Client: The target is adrenodoxin-like protein: MKEVTLHFFDKDSNKITVQATVGLSILEIARKFHIPIEGACEGALACSTCHIILEQETYAKLSKPSSEEDDMLDLAFGLTSTSRLGCQVIVTPELNNAIIKLPRCTRNMLI

The starting antibody Fv is: VH: EVQLVESGGGLVKPGGSLRLSCAASGFTISDARSNWVRQAPGKGLEWVGRIRRRTYDYPTDYAAPVKGRFTISRDDSKNTLYLQMNSLKSEDTAVYYCTTIIDDIETEERKNYWGQGTLVTVSS VL: QSVLTQPPSVSGAPGQRVTISCTGSSSNNFGGNILYWYQQLPGTAPKLIIYGANIRPSGVPDRFSASKSGPSASLAITGLQAEDEADYYCQSLPIGRNRLSVFGTGTKVTVL

Predicted structure:
């Protein structure tokens, strides 16, 4: 399995569907396809601007966030029960057809 | 209307135990970021610890002076946060506050609420 | 006990500007994580006045502002008023290796 289909919904609910390479992070996929995700710290786990919101079924397929991700998520505005940081979510075959929503508002609380 | 009300403070001897409660109304405590903070008489604020929201499976973290002696928990059916304090020392004498961070999505504003505090005195 | 150092007091006349520094120790580097500032009026619970780098909750006057650089942060109060006389605390978040949050040592602002 080399690629899966991902469906991004931006803050205005516009759908962007891509073929995502397994093994890349969601942030890396968004960069590759010019999906408007901020990612101010470039995946260094030093900000919360790569905040993404998943459906419960998709969220349940992921490993638990590390304590470092959990701490950074606490900075995210509008955190939901299925929120993750896109730099920390690696594409696997189980994520085929996953829906990834971008939050309405992001703020880099650290700058 | 959001409110946080602490209770359970009082006088206790060194080595004793006490359980504080923080009753929440106007929001669901399991969805909030919650902390205990204390303030010794005439002194500054001191972070005691936190309990994370339900989506993080309720992990807790504690400041070094209280780690191993204090336990934060909650009862979601009562919408109440607890601080269990064991092996109390005179330096634990303080007003204890619960405090909560809630994000309002519609106004895009982070809101912070504090209770009135409850006094714990540890004295022989 | 605290790892975030603030001056014990600052003072100014009405209308003046005062600043309050908040500096982390090199041993824990909490200065990069200083994200909250609180005002505590006498006999009351603290009130959040700045979160993030420089975001004010509703009802907090725009004469309050904050900045940070490296291990240090600063709160500024311009147009100082009598009701600003209070204790002020910075707070780091429990992020990073130590997973500790601490409050600064506190600063009493006196209006002359």
């Amino acid at each position: 399995m080399k690629e899966v289909t991902l469906h991004f919904f931006d803050k205005d609910s516009n759908k962007i569907t891509v073929q995502a390479t397994v093994g890349l992070s969601i942030l890396e996929i968004a960069r590759k396809f010019h999906i408007p995700i901020e990612g101010a710290c470039e995946g260094a786990l030093a900000c919360s601007t790569c905040h993404i919101i998943l459906e419960q079924e998709t969220y349940a397929k992921l490993s638990k966030p590390s304590s470092e991700e959990d701490d950074m998520l606490d900075l995210a505005f509008g955190l939901t029960s299925t929120s993750r940081l896109g730099c920390q979510v690696i594409v696997t075959p189980e994520l085929n057809n996953a829906i990834i929503k971008l939050p309405r508002c992001t703020r880099n609380m650290l700058i | 209307e959001v409110q946080l009300v602490e209770s359970g403070g009082g006088l206790v001897k060194p080595g004793g135990s006490l359980r504080l409660s923080c009753a929440a109304s106007g929001f669901t405590i399991s969805d909030a970021r919650s902390n205990w903070v204390r303030q010794a008489p005439g002194k500054g604020l001191e972070w005691v610890g936190r309990i994370r929201r339900r989506t993080y499976d309720y992990p807790t973290d504690y400041a070094a002076p209280v780690k191993g002696r204090f336990t934060i928990s909650r009862d979601d059916s009562k919408n109440t946060l607890y601080l269990q304090m064991n092996s109390l020392k005179s330096e634990d004498t303080a007003v204890y506050y619960c405090t909560t961070i809630i994000d309002d999505i519609e106004t895009e504003e982070r809101k912070n609420y504090w209770g009135q505090g409850t006094l714990v005195t540890v004295s022989s | 006990q605290s790892v975030l150092t603030q001056p014990p007091s600052v003072s100014g006349a009405p209308g003046q500007r005062v600043t309050i520094s908040c500096t982390g120790s090199s041993s824990n580097n909490f200065g990069g994580n200083i994200l909250y500032w609180y005002q505590q009026l006498p006999g009351t619970a603290p009130k959040l006045i700045i979160y993030g780098a420089n975001i004010r909750p509703s009802g907090v006057p725009d004469r309050f502002s904050a900045s940070k650089s490296g291990p240090s942060a600063s709160l500024a109060i311009t147009g100082l008023q009598a009701e600003d006389e209070a204790d002020y605390y910075c707070q780091s978040l429990p992020i990073g290796r130590n997973r500790l949050s601490v409050f600064g040592t506190g600063t009493k602002v006196t209006v002359l």

Consultant: All structures and binding changes discussed here are computed predictions, not measurements.

Client: Numbering sequentially along each chain, VH D103 touches target F77 and hydrogen-bonds to the G78 backbone. Which binds more strongly, VH D103→I or the starting design?

Consultant: The starting design is predicted to, by far, and remains the parent sequence. The variant has no reliably modelled pose. Isoleucine cannot make that side-chain hydrogen bond, which may contribute.

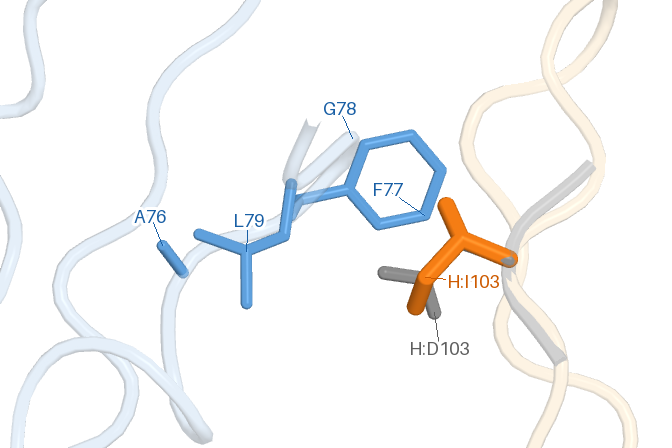
VH D103→I is overlaid on the parent pose, with the old side chain gray, the new one orange and target A76, F77, G78 and L79 blue. Only one of the repeated predictions is pictured each time, with dashes for its possible hydrogen bonds; the text goes by what most predictions agree on, which may be fewer bonds.

Client: VH R110 hydrogen-bonds to the backbone of target L75 and A76, while VL G32 grazes target L110. Where does VH R110→W/VL G32→R stand?

Consultant: Ahead in predicted binding, so it becomes the parent sequence. VH W110 rests against target L75, F77 and M109, while VL R32 still only grazes the target. VH R53 gains bonds to target D74 and A76 as VH R33, R50 and R52 shed polar contacts. Tryptophan plausibly suits this hydrophobic patch, though neither replacement is tested alone.

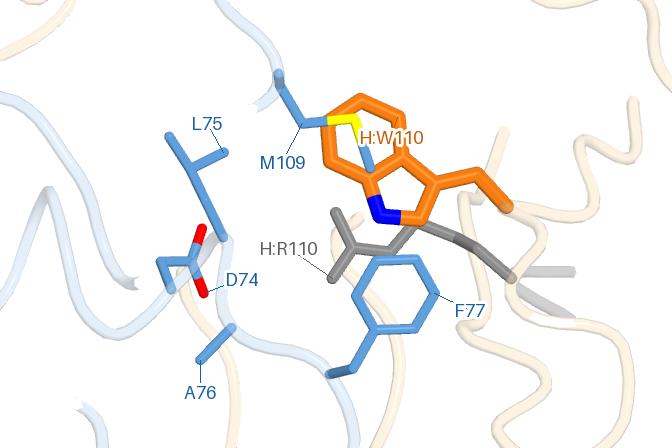
VH R110→W is shown with target L75, A76, F77 and M109.

Client: VH D103 still contacts target F77 and G78, and VH E108 meets target C105 and R107. Does VH D103→L/VH E108→W compromise recognition?

Consultant: Yes, predicted recognition suffers severely, and no dependable pose emerges. Losing the aspartate may again hurt, but the bulky tryptophan could too.

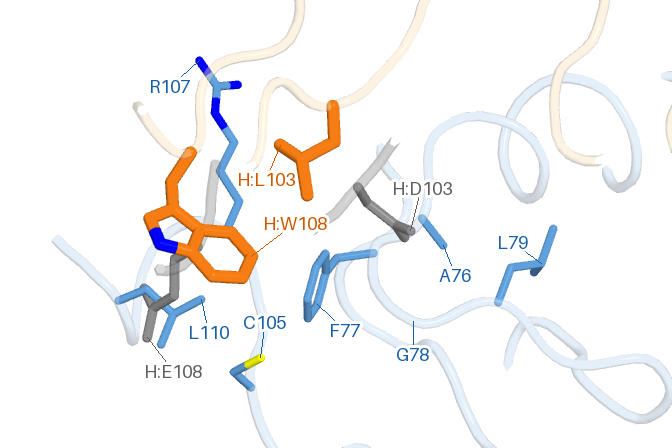
VH D103→L/VH E108→W is shown with target F77, G78, C105 and R107.

Client: VH T55 touches target S81, and VH Y56 touches target D70. Weaker or stronger with VH T55→Y/VH Y56→R?

Consultant: Stronger, by prediction, and both carry forward. VH Y55 lies against target L79 and S81. VH R56 forms a salt bridge with target D70 and hydrogen-bonds to Y59 and the S83 backbone. Broader packing and a positive charge beside the acidic helix may both help.

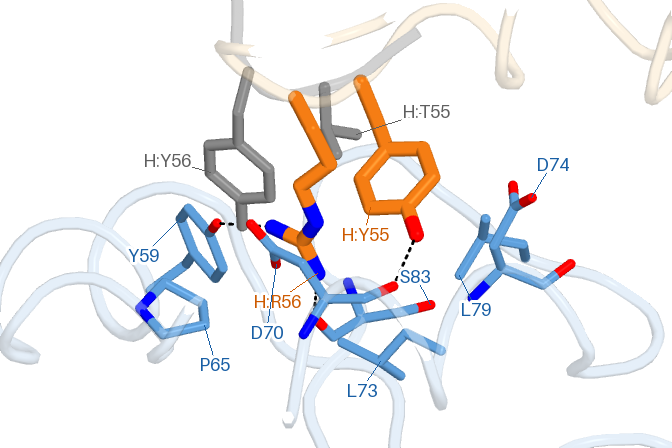
VH T55→Y/VH Y56→R is shown with target Y59, D70, L79 and S83.

Client: VL G31 brushes target L110. Should VL G31→D keep, gain or lose binding?

Consultant: It is expected to keep it, and the parent sequence stays. The aspartate is just as peripheral, probably leaving its charge little to interact with.

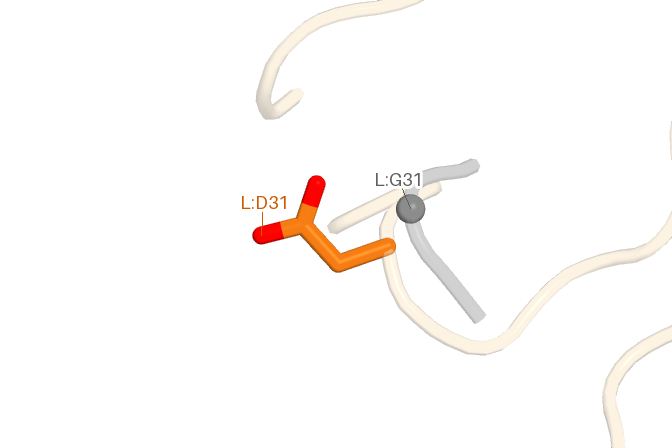
VL G31→D is shown with no target residue close enough to draw.

Client: VL L100 makes no lasting target contact. Which binds more strongly, VL L100→P or the parent sequence?

Consultant: The variant is predicted to, and becomes the parent sequence. Proline makes no lasting contact either, but VH R52 gains contacts with target D71 and D74, and VL I95 reaches target L110. Other contacts go, including VL R99's salt bridge to target D71. Proline restricts the backbone, so it may help indirectly by shaping the loop.

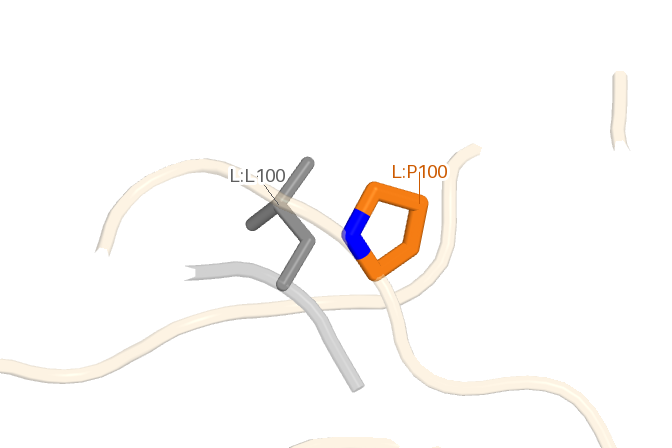
VL L100→P is shown with no target residue in drawing range.

Client: VH D103 now touches just target F77, while VL I95 nestles against target D71, M72, L75 and L110. Where does VH D103→I/VL I95→L stand?

Consultant: Behind the parent sequence in modelled binding. VH I103 touches target L75 and F77, but VL L95 retains only target M72. Leucine's different branching may fit poorly, although VH D103→I has already done harm alone and could explain this round's loss.

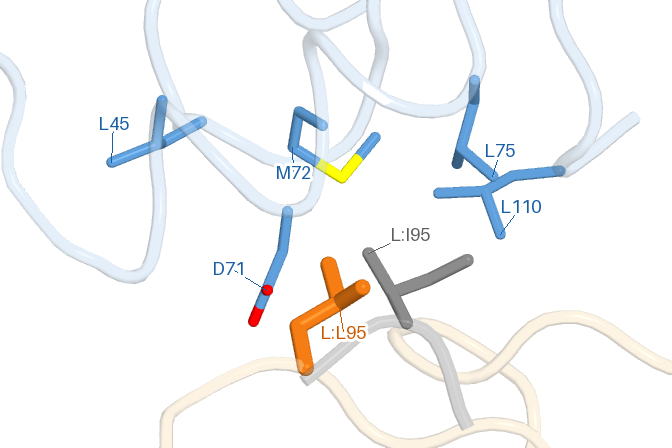
VL I95→L is shown with target D71, M72, L75 and L110.

Client: VH Y58 has no consistent target contact. Does VH Y58→Q compromise recognition?

Consultant: No, predicted recognition is about the same, and the replacement is not kept. Glutamine also stays out of steady contact. VH R52 loses its salt bridge to target D74, apparently at little cost.

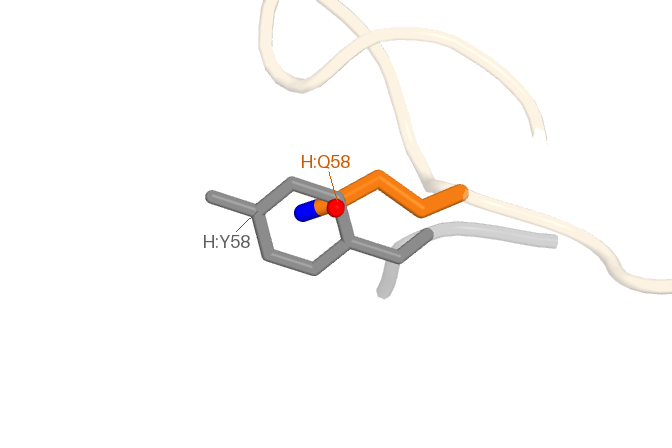
VH Y58→Q is shown with no target residue near enough to include.

Client: VH I29 has no stable target contact, whereas VH R52 forms salt bridges with target D71 and D74. Weaker or stronger with VH I29→L/VH R52→F?

Consultant: Weaker, as modelled. VH L29 finds no partner, and VH F52 merely rests against target D74. The lost charge pairing may matter, but so might a loop shift caused by the leucine.

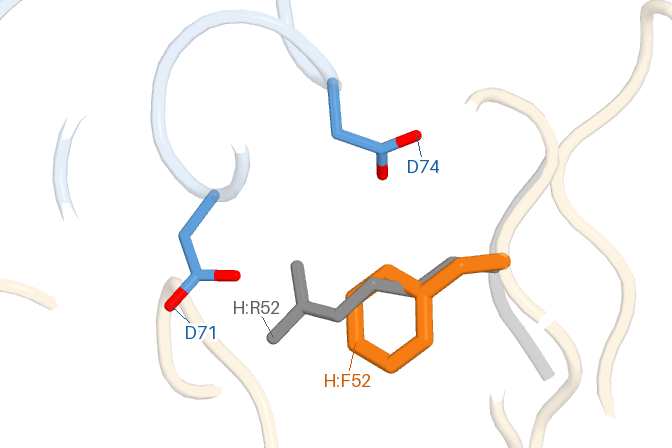
VH R52→F is shown with target D71 and D74.

Client: VH I102 makes no persistent target contact. Should VH I102→V keep, gain or lose binding?

Consultant: It is expected to keep it, and the parent sequence stands. Valine has no steady contact either, so trimming one carbon probably leaves the interface undisturbed.

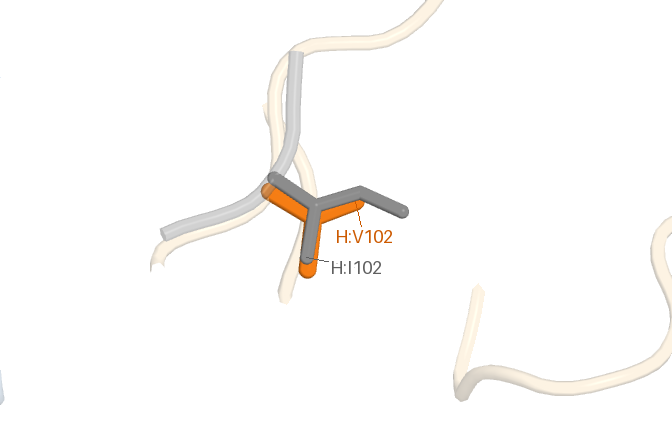
VH I102→V is shown with no target residue close enough to draw.

Client: VH R52 pairs with target D71 and D74, while VH Y58 has no regular partner. How does VH R52→F/VH Y58→Q rank against the parent sequence?

Consultant: They look equivalent in the predictions, so neither replacement is adopted. VH F52 lies against both aspartates without salt bridges. Those bridges therefore seem dispensable here, perhaps because the ring preserves packing on both residues, unlike in the earlier round.

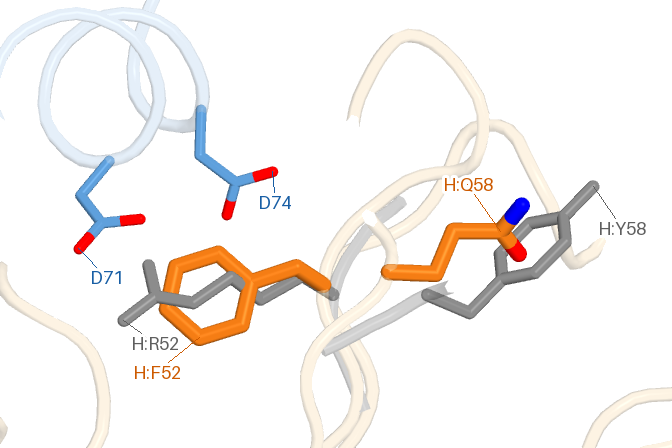
VH R52→F/VH Y58→Q is shown with target D71 and D74.

Client: VL N28 does not consistently touch the target. Where does VL N28→F stand?

Consultant: Level in predicted binding, and it is not carried forward. The ring finds no lasting contact, and hydrophobic bulk presumably offers little without a surface to cover.

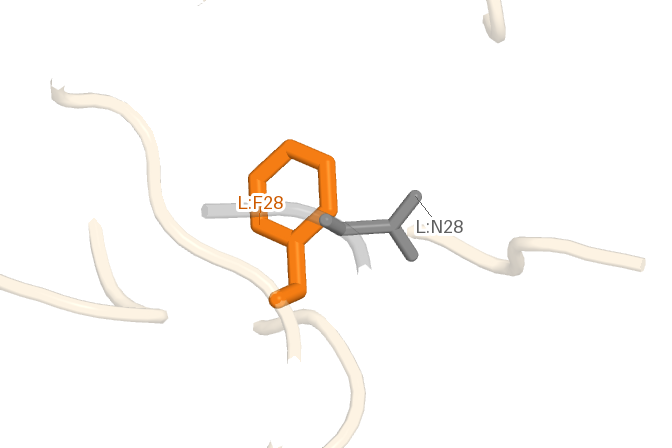
VL N28→F is shown with no target residue in drawing range.

Client: VH R52 bridges target D71 and D74, and VL N33 skims target L110. Does VH R52→S/VL N33→L compromise recognition?

Consultant: Yes, according to the predictions. VH S52 scarcely reaches target D74, and VL L33 still only skims target L110, whose backbone loses a hydrogen bond from VL K68. Serine offers neither charge nor bulk, a plausible cause, though the VL replacement may share the blame.

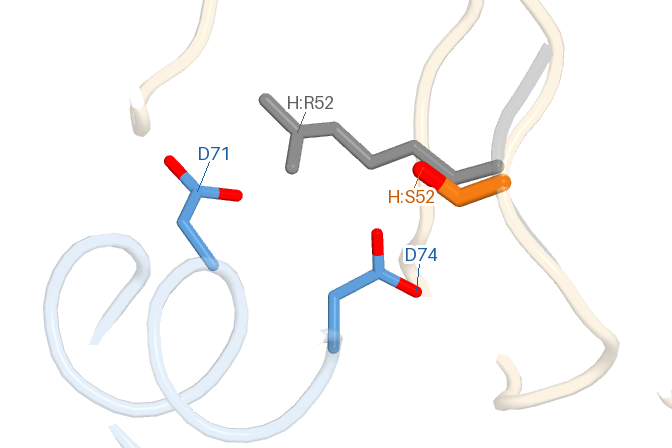
VH R52→S is shown with target D71 and D74.

Client: VH R33 and VL R32 hydrogen-bond to the target backbone at D74 and L45, respectively. Weaker or stronger with VH R33→K/VL R32→F?

Consultant: Weaker, as computed. Both bonds disappear: VH K33 simply touches target D74, and VL F32 has no stable contact. Lysine keeps the charge but apparently not arginine's bonding geometry, and phenylalanine's ring cannot donate such a bond. Either loss could be responsible.

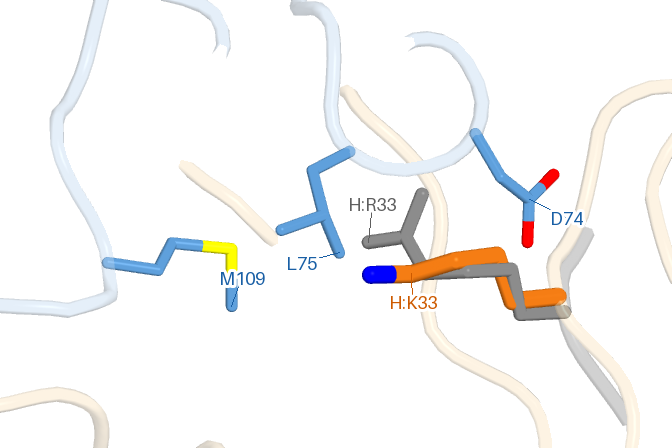
VH R33→K is shown with target D74, L75 and M109.

Client: VL G96 grazes target D71, while VL R97 touches target S67 and forms a salt bridge with D71. Should VL G96→E/VL R97→D keep, gain or lose binding?

Consultant: It is expected to lose binding. VL E96 remains marginal, VL D97 puts negative charge beside target D71, and VH R52 also loses its bridge to that aspartate. Repulsion from the acidic helix is a likely reason.

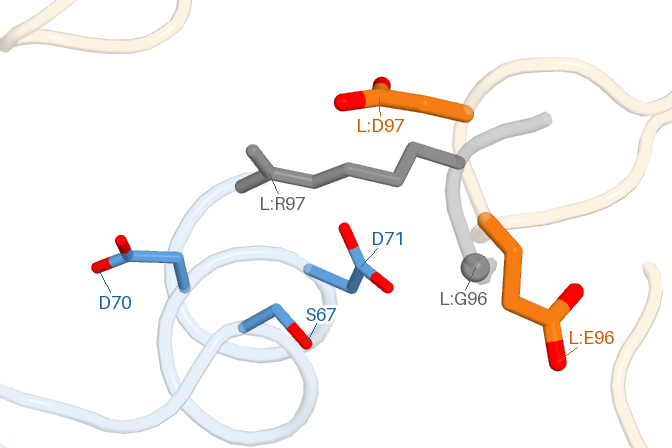
VL G96→E/VL R97→D is shown with target S67, D70 and D71.

Client: Which design is best overall?

Consultant: The one carrying VH T55→Y/VH Y56→R/VH R110→W/VL G32→R/VL L100→P. It has a confidently modelled interface and is predicted to bind far better than the start: VH: EVQLVESGGGLVKPGGSLRLSCAASGFTISDARSNWVRQAPGKGLEWVGRIRRRYRDYPTDYAAPVKGRFTISRDDSKNTLYLQMNSLKSEDTAVYYCTTIIDDIETEEWKNYWGQGTLVTVSS VL: QSVLTQPPSVSGAPGQRVTISCTGSSSNNFGRNILYWYQQLPGTAPKLIIYGANIRPSGVPDRFSASKSGPSASLAITGLQAEDEADYYCQSLPIGRNRPSVFGTGTKVTVL

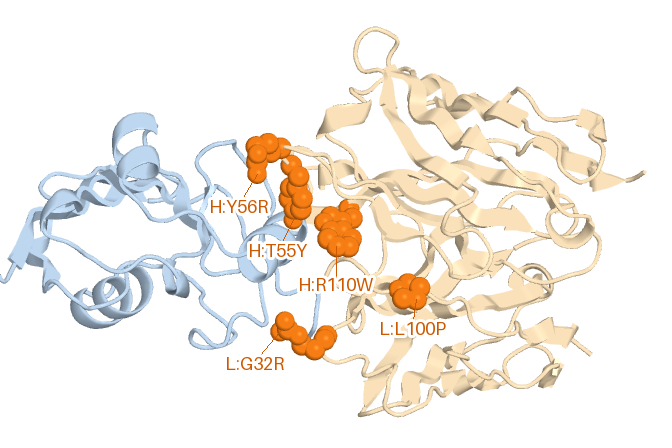
The final complex shows the target in pale blue, the binder in pale orange and side chains changed from the start as orange spheres.

Client: What does this target want from a binder?

Consultant: The predictions favor positive charges and hydrogen-bond donors around the target's acidic D70, D71 and D74. VH R33, R52 and R53 and VL R97 supply these, along with VH Y55, which ends up against target D70 and D74. The initial contacts of VH R56 do not persist.

They also favor hydrophobic cover for target L75, F77 and M109, with a large aromatic at VH 110 and isoleucine nearby at VL 95. Aspartate is preferred at VH 103, and proline at VL 100 seems to help indirectly. These last two preferences have single replacements behind them; the others rest on paired changes or contacts alone.

The predictions argue against aliphatic residues at VH 103, acidic residues beside target D71 and, less certainly, a small side chain at VH 52 or giving up the arginines at VH 33 and VL 32.